The target is a plasmid stabilization protein from Thermodesulfobacteriota.

Target sequence: MVFQIIYTERAKKDLDELKADKSKKKILKAIIKSIKFLAQNPKHPSLKTHQYYSIAPVYPGQRVWEAYAQDKTPAAYRVFWCYGPKKNQITIISITPHP

Starting nanobody, numbered sequentially: QVQLQESGGGSVQAGGSLTLSCAASGYTGKIYTMGWFRQAPGKENEGVAAIEWESGSTTYADSVKGRFTISRDNAKDTVYLRMNSLKPEDTAIYYCASLVYDDDDGIPVVYWGQGTQVTVSS

A model of the two together, with the target as the first chain:
């Protein structure tokens, strides 16, 4: 199943800030790649997907998940996301270098 | 500034009717879907109804089918929820939501209204 990716207003702002910062060009490419993997397979091993409890759900009853945008670094940008609101959708909640 | 303006909430007796409206403004882009979610005290947020902007295709929660009708006015970027045969179980804060594709990069963004209270007395 291929998911439609939608963004919260917070996630859109985060993404726009990355696009505007020329020093973040490589990080932005990594984030876009991770979101493409997320759409195709949220369980893709390179995402290191796991549940994240410190961010309140956007939709009640939905768990917040964390995916890594940059391989092989503990300081990698994180993509916080949840399933929904529709069954074929994933909502990007925020995109940040650390929680 | 992106704004979803809800109206039409209030109190009504069981069996009564209300019509909610939600007008979208201040965005750049193309509305793809608008719809309604509701949250009753102590309960999870529930999708109520949605309409796809171009096709007019509608979806409804099973709990409201046959009683609620969603419609749109494309010229006003406004969605309506006509609620008939209201039950005490319909008591909730109703939130408008809109999925908008950004004109510059085509990214779909979801926006939420502030909510409007609907109270149904038995």
């Amino acid at each position: 199943m291929v998911f439609q990716i939608i963004y919260t207003e917070r996630a859109k702002k985060d993404l726009d800030e990355l696009k505007a910062d020329k020093s973040k060009k490589k990080i932005l490419k990594a984030i876009i790649k991770s979101i493409k993997f997320l759409a195709q397979n949220p369980k893709h091993p390179s995402l290191k997907t796991h549940q994240y409890y410190s961010i309140a759900p956007v939709y009640p009853g939905q768990r917040v998940w964390e995916a890594y945008a940059q391989d092989k670094t503990p300081a990698a940008y994180r993509v916080f996301w949840c399933y929904g609101p529709k069954k074929n959708q994933i909502t990007i909640i925020s995109i940040t270098p650390h929680p | 500034q992106v704004q979803l303006q809800e109206s039409g909430g209030g109190s009504v007796q069981a069996g009564g009717s209300l019509t909610l409206s939600c007008a979208a403004s201040g965005y750049t882009g193309k509305i793809y879907t608008m719809g309604w979610f509701r949250q009753a005290p102590g309960k999870e947020n529930e999708g109520v109804a949605a309409i796809e902007w171009e096709s007019g295709s509608t979806t409804y929660a099973d709990s409201v089918k046959g009683r609620f009708t969603i419609s749109r006015d494309n010229a006003k970027d406004t969605v309506y929820l006509r609620m008939n045969s209201l039950k005490p179980e319909d008591t909730a804060i109703y939130y408008c939501a809109s999925l908008v594709y950004d004109d510059d990069d085509g990214i779909p963004v979801v926006y939420w209204g502030q909510g409007t209270q609907v109270t149904v007395s038995s």

Nothing here comes from an assay; the structures and all effects on binding are a model's predictions.

## Step 1: Pro108 and Tyr111

Mutating the binder's proline 108 to leucine and tyrosine 111 to glutamate should make binding weaker. In CDR3, Pro108 rests on target Ile6 and shares a backbone hydrogen bond with target Tyr7, while Tyr111 lies against target Glu9. The variant cannot be placed reliably. Repulsion between the two glutamates is a plausible cause, though neither mutation is tested alone. The starting design stays.

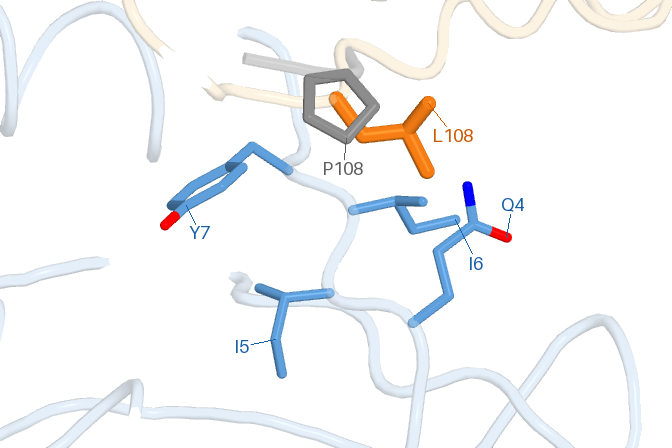
Proline 108 to leucine, overlaid on the earlier pose near target Ile6 and Tyr7, with the old side chain gray, the new one orange and the target blue. Each close-up shows one of several predicted models, with close polar atoms joined by dashes; the text counts only contacts that most of the models share.

## Step 2: Glu52 and Tyr101

Changing glutamate 52 to tryptophan and tyrosine 101 to threonine is worth a look, because it is predicted to impair binding. Glu52, in CDR2, has no stable partner, and Tyr101, in CDR3, only grazes target Gln4. Such sparse contacts do not explain why the variant lacks a dependable pose. Both mutations are dropped.

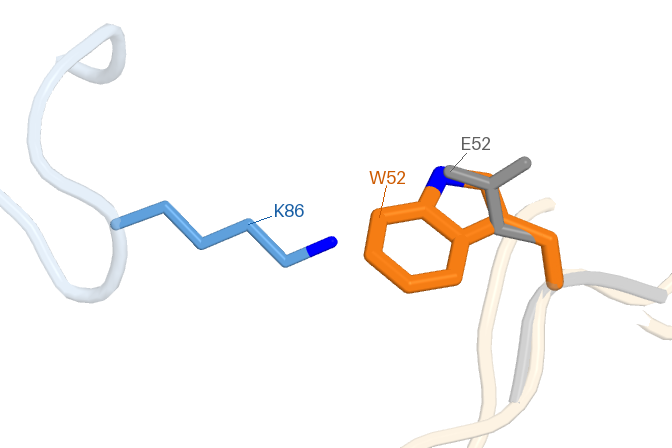
Glutamate 52 to tryptophan, overlaid on the earlier pose near target Lys86.

## Step 3: Asp102 and Val109

Under evaluation are aspartate 102 to methionine and valine 109 to asparagine, and the result is a looser predicted binder than the starting design. In CDR3, Asp102 forms a salt bridge with target Lys12, and Val109 sits against target Tyr7 and Lys12. The pair removes both a charge and a nonpolar surface, gives no convincing complex, and is discarded.

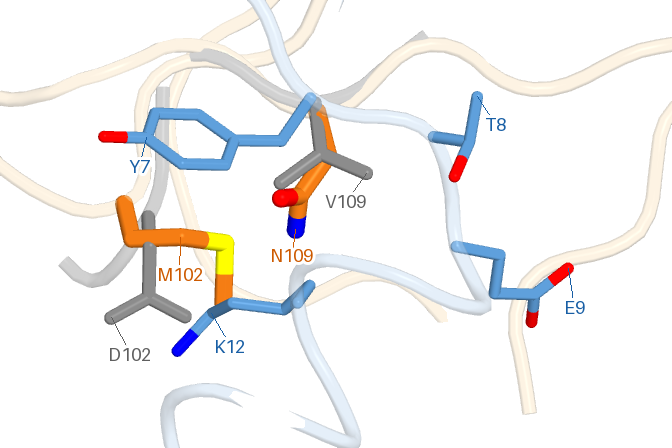
Valine 109 to asparagine and aspartate 102 to methionine, overlaid on the earlier pose near target Tyr7 and Lys12.

## Step 4: Asp102 and Val109

Introducing aspartate 102 to tyrosine and valine 109 to threonine should weaken binding. The variant's placement is uncertain, and the starting design stands. Threonine has nearly valine's shape, so its hydroxyl may be unwelcome beside target Tyr7, but the bulky tyrosine could also be responsible.

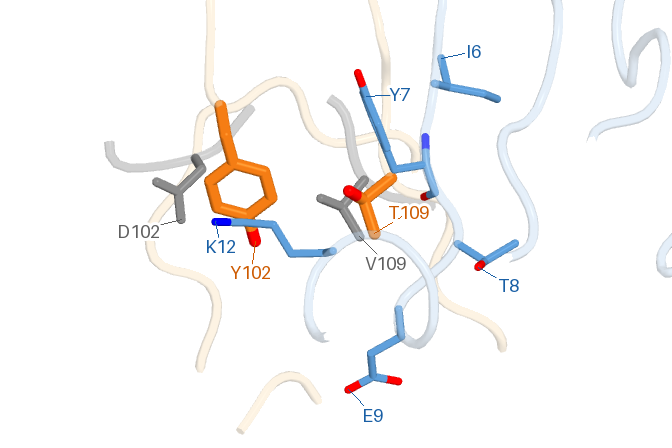
Valine 109 to threonine and aspartate 102 to tyrosine, overlaid on the earlier pose near target Tyr7 and Lys12.

## Step 5: Asp105 and Ile107

Aspartate 105 to glutamate with isoleucine 107 to phenylalanine deserves attention, because it impairs modelled binding. In CDR3, Asp105 forms salt bridges with target Lys12 and Lys19, and Ile107 nestles among target Tyr7, Lys12 and Leu15. Both replacements are larger, so crowding may explain the lack of a clear pose. Neither is kept.

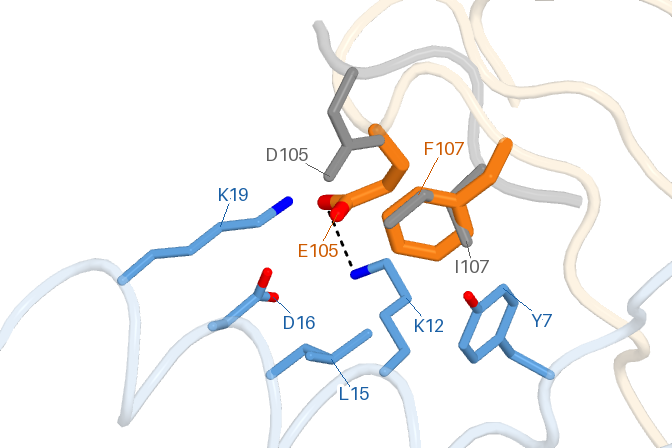
Aspartate 105 to glutamate and isoleucine 107 to phenylalanine, with target Tyr7, Lys12, Leu15 and Lys19.

## Step 6: Pro108 and Val110

The candidates are proline 108 to arginine and valine 110 to leucine, and the resulting binder is predicted to be far tighter than the starting design. Both positions keep their backbone hydrogen bonds to target Tyr7. Their packing shifts away from target Ile6: Arg108 meets target Gln4, and the longer Leu110 reaches target Tyr59, a suitable partner for a nonpolar chain.

Elsewhere, framework Glu44 gains a hydrogen bond to the backbone of target Gly61, and Glu52 a salt bridge with target Lys86. Binder Phe37, Ile107 and Trp112 lose contact with target Pro85, Leu15 and Tyr59, respectively. The gain may therefore reflect a resettling of the whole interface. Both mutations are carried forward.

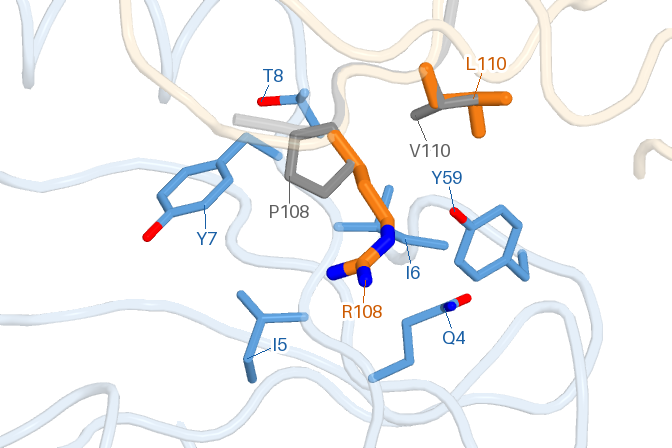
Valine 110 to leucine and proline 108 to arginine, with target Gln4, Ile6, Tyr7 and Tyr59.

## Step 7: Ile107 and Leu110

Mutating isoleucine 107 to aspartate and leucine 110 to asparagine should make binding far weaker than in the best design so far. Ile107 leans on target Tyr7 and Leu110 on target Tyr59. Short polar side chains probably cover these rings poorly and are costly to bury. No reliable complex emerges, and the pair is dropped.

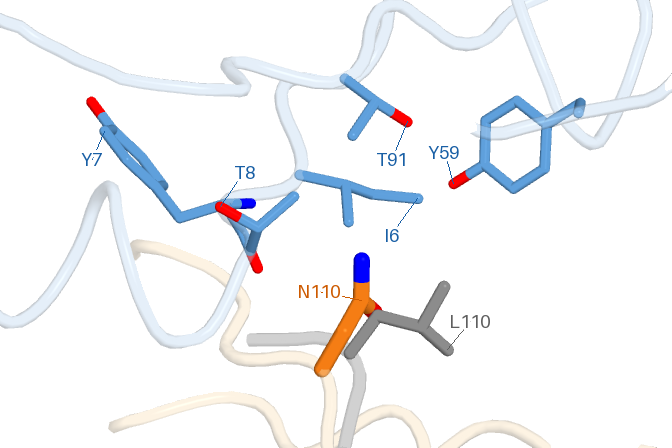
Leucine 110 to asparagine, overlaid on the earlier pose near target Tyr7 and Tyr59.

## Step 8: Val109 and Tyr111

Valine 109 to asparagine with tyrosine 111 to lysine is instructive, because it is expected to impair binding severely. Val109 touches target Tyr7 and Lys12, and Tyr111 touches target Glu9. Lysine might seem a natural partner for that glutamate, yet the variant cannot be positioned with confidence. Lost packing may outweigh any attraction. Neither mutation stays.

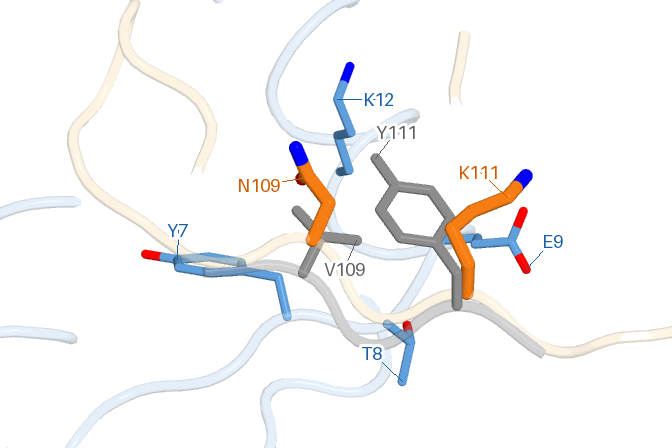
Valine 109 to asparagine and tyrosine 111 to lysine, overlaid on the earlier pose near target Tyr7, Glu9 and Lys12.

## Step 9: Glu52 and Leu99

This step evaluates glutamate 52 to alanine and leucine 99 to phenylalanine, and the modelled binder is far looser than the best design so far. Alanine cannot keep the salt bridge to target Lys86, and phenylalanine may be too bulky where CDR3's Leu99 meets target Ile6. Without a trustworthy pose, either could be the cause. Both are set aside.

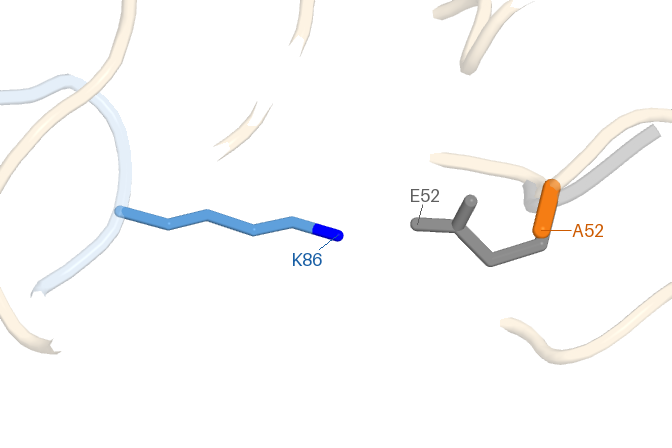
Glutamate 52 to alanine, overlaid on the earlier pose near target Lys86.

## Step 10: Asp105 and Tyr111

Changing aspartate 105 to tyrosine and tyrosine 111 to asparagine should make binding much weaker. Tyr105 trades the salt bridges for packing along the target helix from Lys12 to Lys19 and hydrogen bonding with target Asp16. Asn111 still touches target Glu9, and Arg108 gains a hydrogen bond to target Gln4. However, Glu44 loses target Gly61 and Val109 loses target Tyr7. New contacts need not add up to a better design, and the pair is discarded.

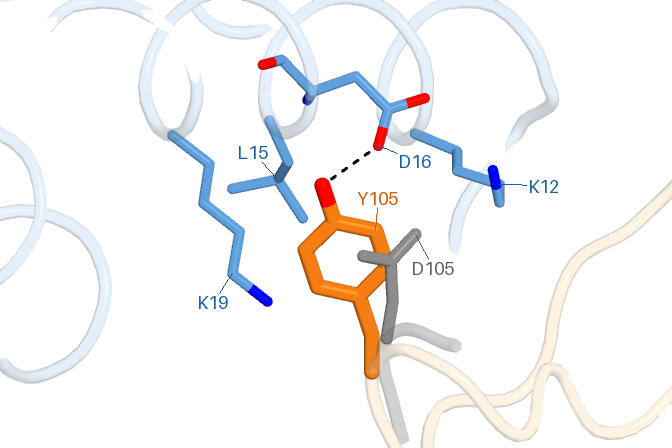
Aspartate 105 to tyrosine, with target Lys12, Leu15, Asp16 and Lys19.

## Step 11: Arg108 and Val109

Arginine 108 to proline with valine 109 to threonine merits a look, because it greatly impairs computed binding. Pro108 keeps the backbone bond but leaves target Gln4, and Thr109 only brushes the target surface that valine covered. Packing regained by binder Phe37 and Ile107 does not compensate. Leu110 is still present, so it is evidently not enough to sustain the earlier gain here. Arg108 and Val109 stay.

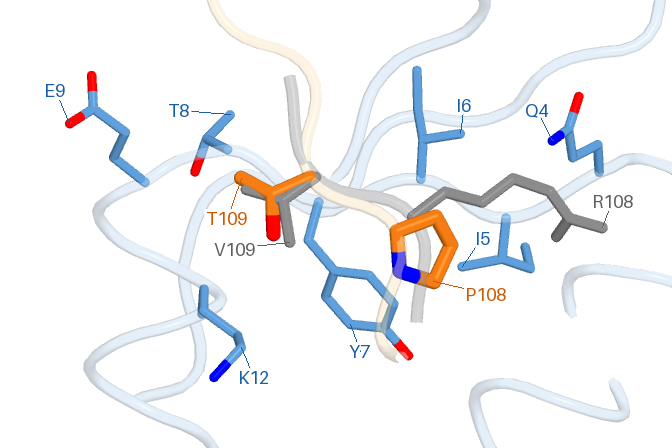
Arginine 108 to proline and valine 109 to threonine, with target Gln4, Tyr7 and Lys12.

## Step 12: Asp102 and Asp105

Under test are aspartate 102 to serine and aspartate 105 to asparagine, and the binder is predicted to be looser than the best design so far. Both positions give up their salt bridges. Ser102 scarcely reaches target Lys12, while Asn105 hydrogen-bonds to target Asp16 and Lys19, and framework Asn45 meets target Pro60. These contacts do not settle the cause, and neither mutation is kept.

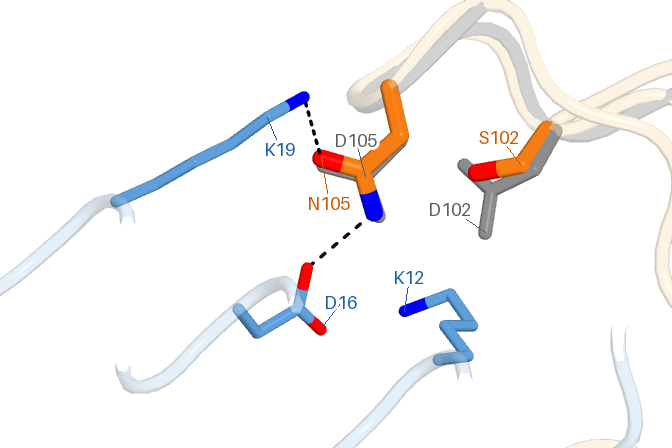
Aspartate 105 to asparagine and aspartate 102 to serine, with target Lys12, Asp16 and Lys19.

## Step 13: Leu99 and Asp105

Introducing leucine 99 to isoleucine and aspartate 105 to serine should make binding tighter. Ile99 still rests on target Ile6. Ser105 only skims target Lys12 and Lys19, but it removes a negative charge near target Asp16, which may offset the lost salt bridges. Asparagine also removed that charge, so serine's smaller size or the new shape at position 99 may matter too.

CDR1's Tyr32 gains a hydrogen bond to target Gln4, Phe37 meets target Tyr59, and Ile107 meets target Lys12. Arg108 leaves target Gln4, and Val109 leaves target Tyr7. Both mutations join the best design so far.

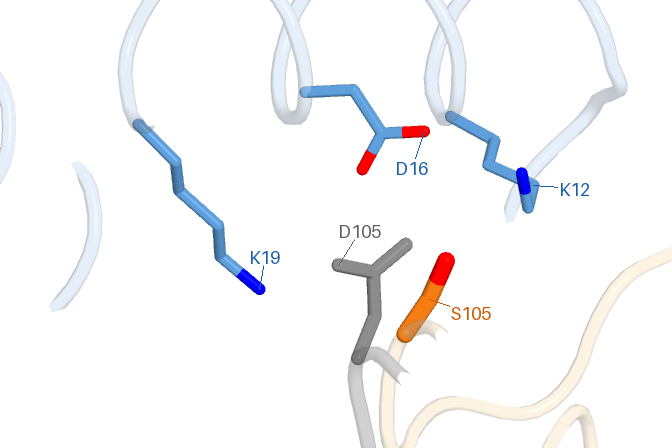
Aspartate 105 to serine, with target Lys12, Asp16 and Lys19.

## Step 14: Tyr32 and Arg108

Tyrosine 32 to leucine with arginine 108 to lysine is worth examining, because it hardly moves predicted binding. Lys108, like arginine, lies on target Ile6 and keeps the backbone bond to target Tyr7. Leu32 loses the hydrogen bond to target Gln4, which suggests that bond is dispensable. With no clear gain, neither is adopted.

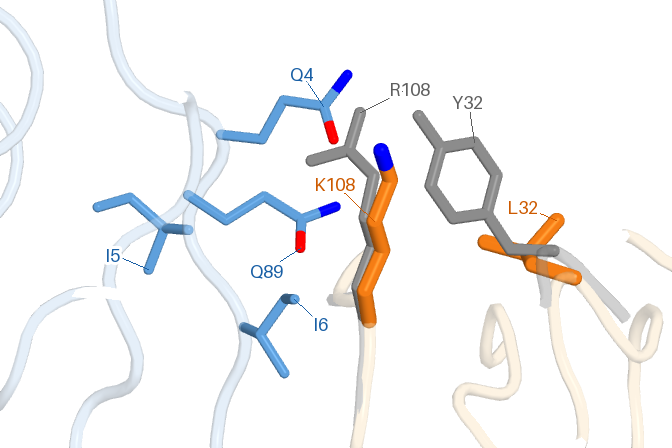
Arginine 108 to lysine and tyrosine 32 to leucine, with target Gln4 and Ile6.

## Step 15: Ile99 and Arg108

Here the mutations are isoleucine 99 to valine and arginine 108 to leucine, and the modelled binder is about as tight as the best design so far. Both still contact target Ile6, and Leu108 adds target Gln4, while Glu44 loses target Gly61. Position 108 apparently needs no positive charge. The pair is not carried forward.

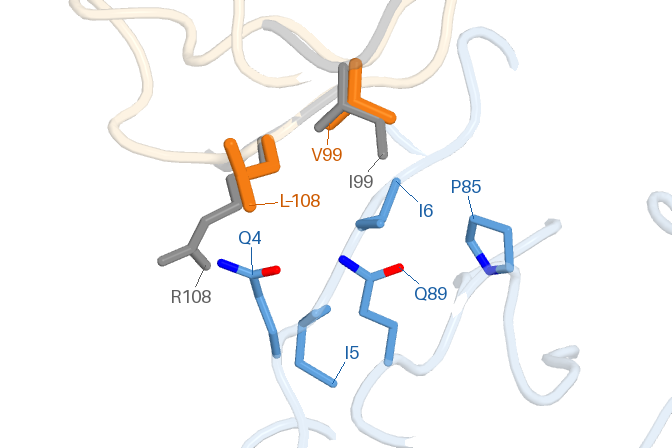
Arginine 108 to leucine and isoleucine 99 to valine, with target Gln4, Ile6 and Pro85.

## Step 16: Val109 and Leu110

Mutating valine 109 to asparagine and leucine 110 to glutamine should make binding far weaker. Val109 now lies against target Glu9 and Lys12, and Leu110 against target Tyr59. Amides here probably shed water without finding replacement hydrogen bonds. The variant has no well-defined pose and is dropped.

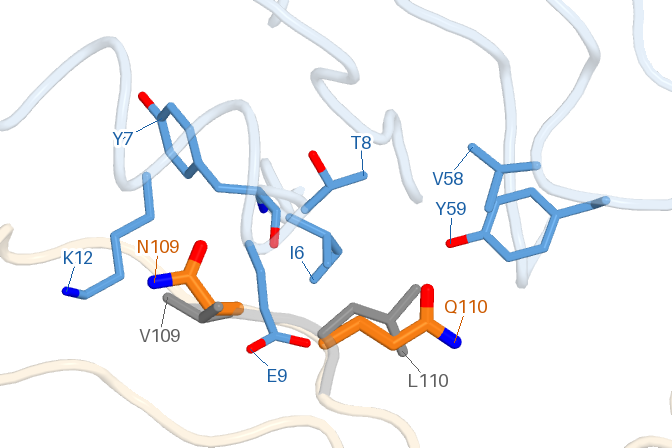
Leucine 110 to glutamine and valine 109 to asparagine, overlaid on the earlier pose near target Tyr7, Glu9, Lys12 and Tyr59.

## Step 17: Ile107 and Tyr111

Isoleucine 107 to leucine with tyrosine 111 to serine repays study, because it is expected to impair binding. Leu107 keeps target Tyr7 but loses target Lys12, and Glu44 loses target Gly61. Ser111 stays against target Glu9 and adds a hydrogen bond to it, apparently too little to compensate. Neither mutation is retained.

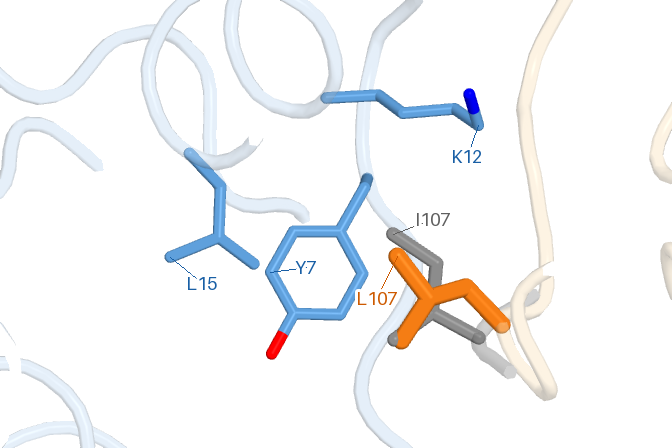
Isoleucine 107 to leucine, with target Tyr7, Lys12 and Leu15.

## Step 18: Ile107 and Tyr111

The pair being evaluated is isoleucine 107 to tryptophan and tyrosine 111 to histidine, and the predicted binder is far looser than the best design so far. Tryptophan may overfill the space by target Tyr7 and Lys12, and histidine offers target Glu9 a smaller ring. The uncertain pose leaves both ideas tentative, and the pair is discarded.

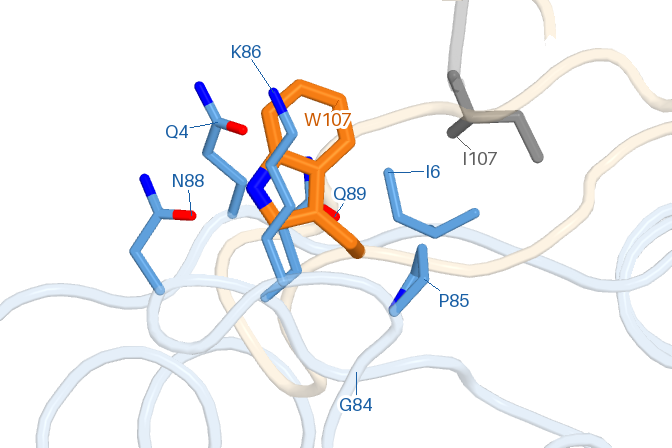
Isoleucine 107 to tryptophan, overlaid on the earlier pose, with target Gln4, Ile6, Pro85 and Lys86.

## Step 19: Asp102 and Arg108

Changing aspartate 102 to serine and arginine 108 to isoleucine should leave binding about the same. Asp102 now only grazes target Lys12, so serine has little to lose. Ile108 preserves the contacts with target Ile6 and Tyr7 and adds target Gln4. Ile99 gains target Pro85, while binder Tyr32 and Glu44 lose their hydrogen bonds to the target. Neither mutation is adopted.

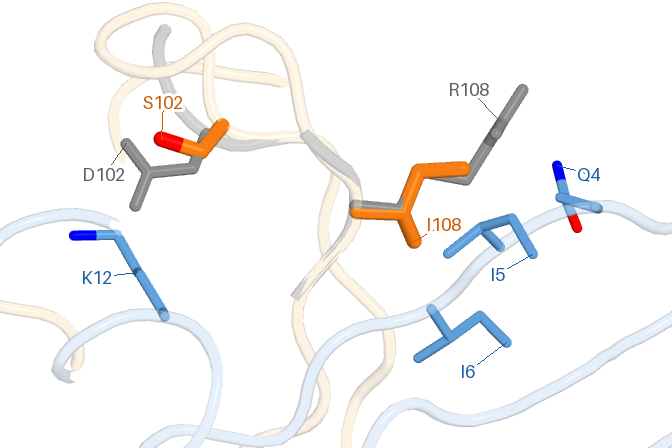
Arginine 108 to isoleucine and aspartate 102 to serine, with target Gln4, Ile6 and Lys12.

## What the predictions favor

The overall best design comes from step 13 and is predicted to bind far better than the start. It carries leucine 99 to isoleucine, aspartate 105 to serine, proline 108 to arginine and valine 110 to leucine.

Final sequence: QVQLQESGGGSVQAGGSLTLSCAASGYTGKIYTMGWFRQAPGKENEGVAAIEWESGSTTYADSVKGRFTISRDNAKDTVYLRMNSLKPEDTAIYYCASIVYDDDSGIRVLYWGQGTQVTVSS

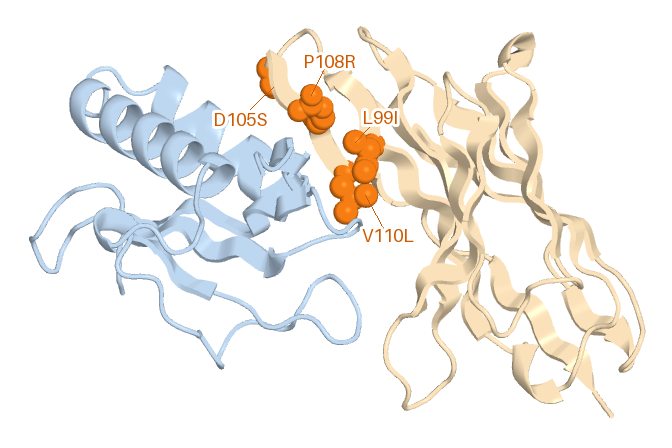
The final complex, with the target pale blue, the binder pale orange and the mutated side chains as orange spheres.

The predictions favor a CDR3 that pairs with the target's strand, with backbone hydrogen bonds from positions 108 and 110 to target Tyr7. Around these they favor closely fitted, largely nonpolar side chains: Ile107 on target Tyr7 and Lys12, Val109 on target Glu9 and Lys12, Leu110 on target Tyr59, and Tyr111 on target Glu9. Outside CDR3, Glu52 pairs with target Lys86, and framework Phe37, Glu44 and Asn45 meet the target loop from Tyr59 to Gly61.

Position 108 accepts arginine, lysine, leucine or isoleucine, each offering hydrocarbon to target Ile6, and position 99 accepts isoleucine or valine. A small neutral serine suits position 105, while binder Tyr32 and Asp102 appear replaceable.

Because every mutation comes paired with another, these single-position preferences remain inferences. With that caution, the predictions argue against polar replacements at 107, 109 and 110, large rings at 99, 105 and 107, and giving up Glu52 or Tyr111.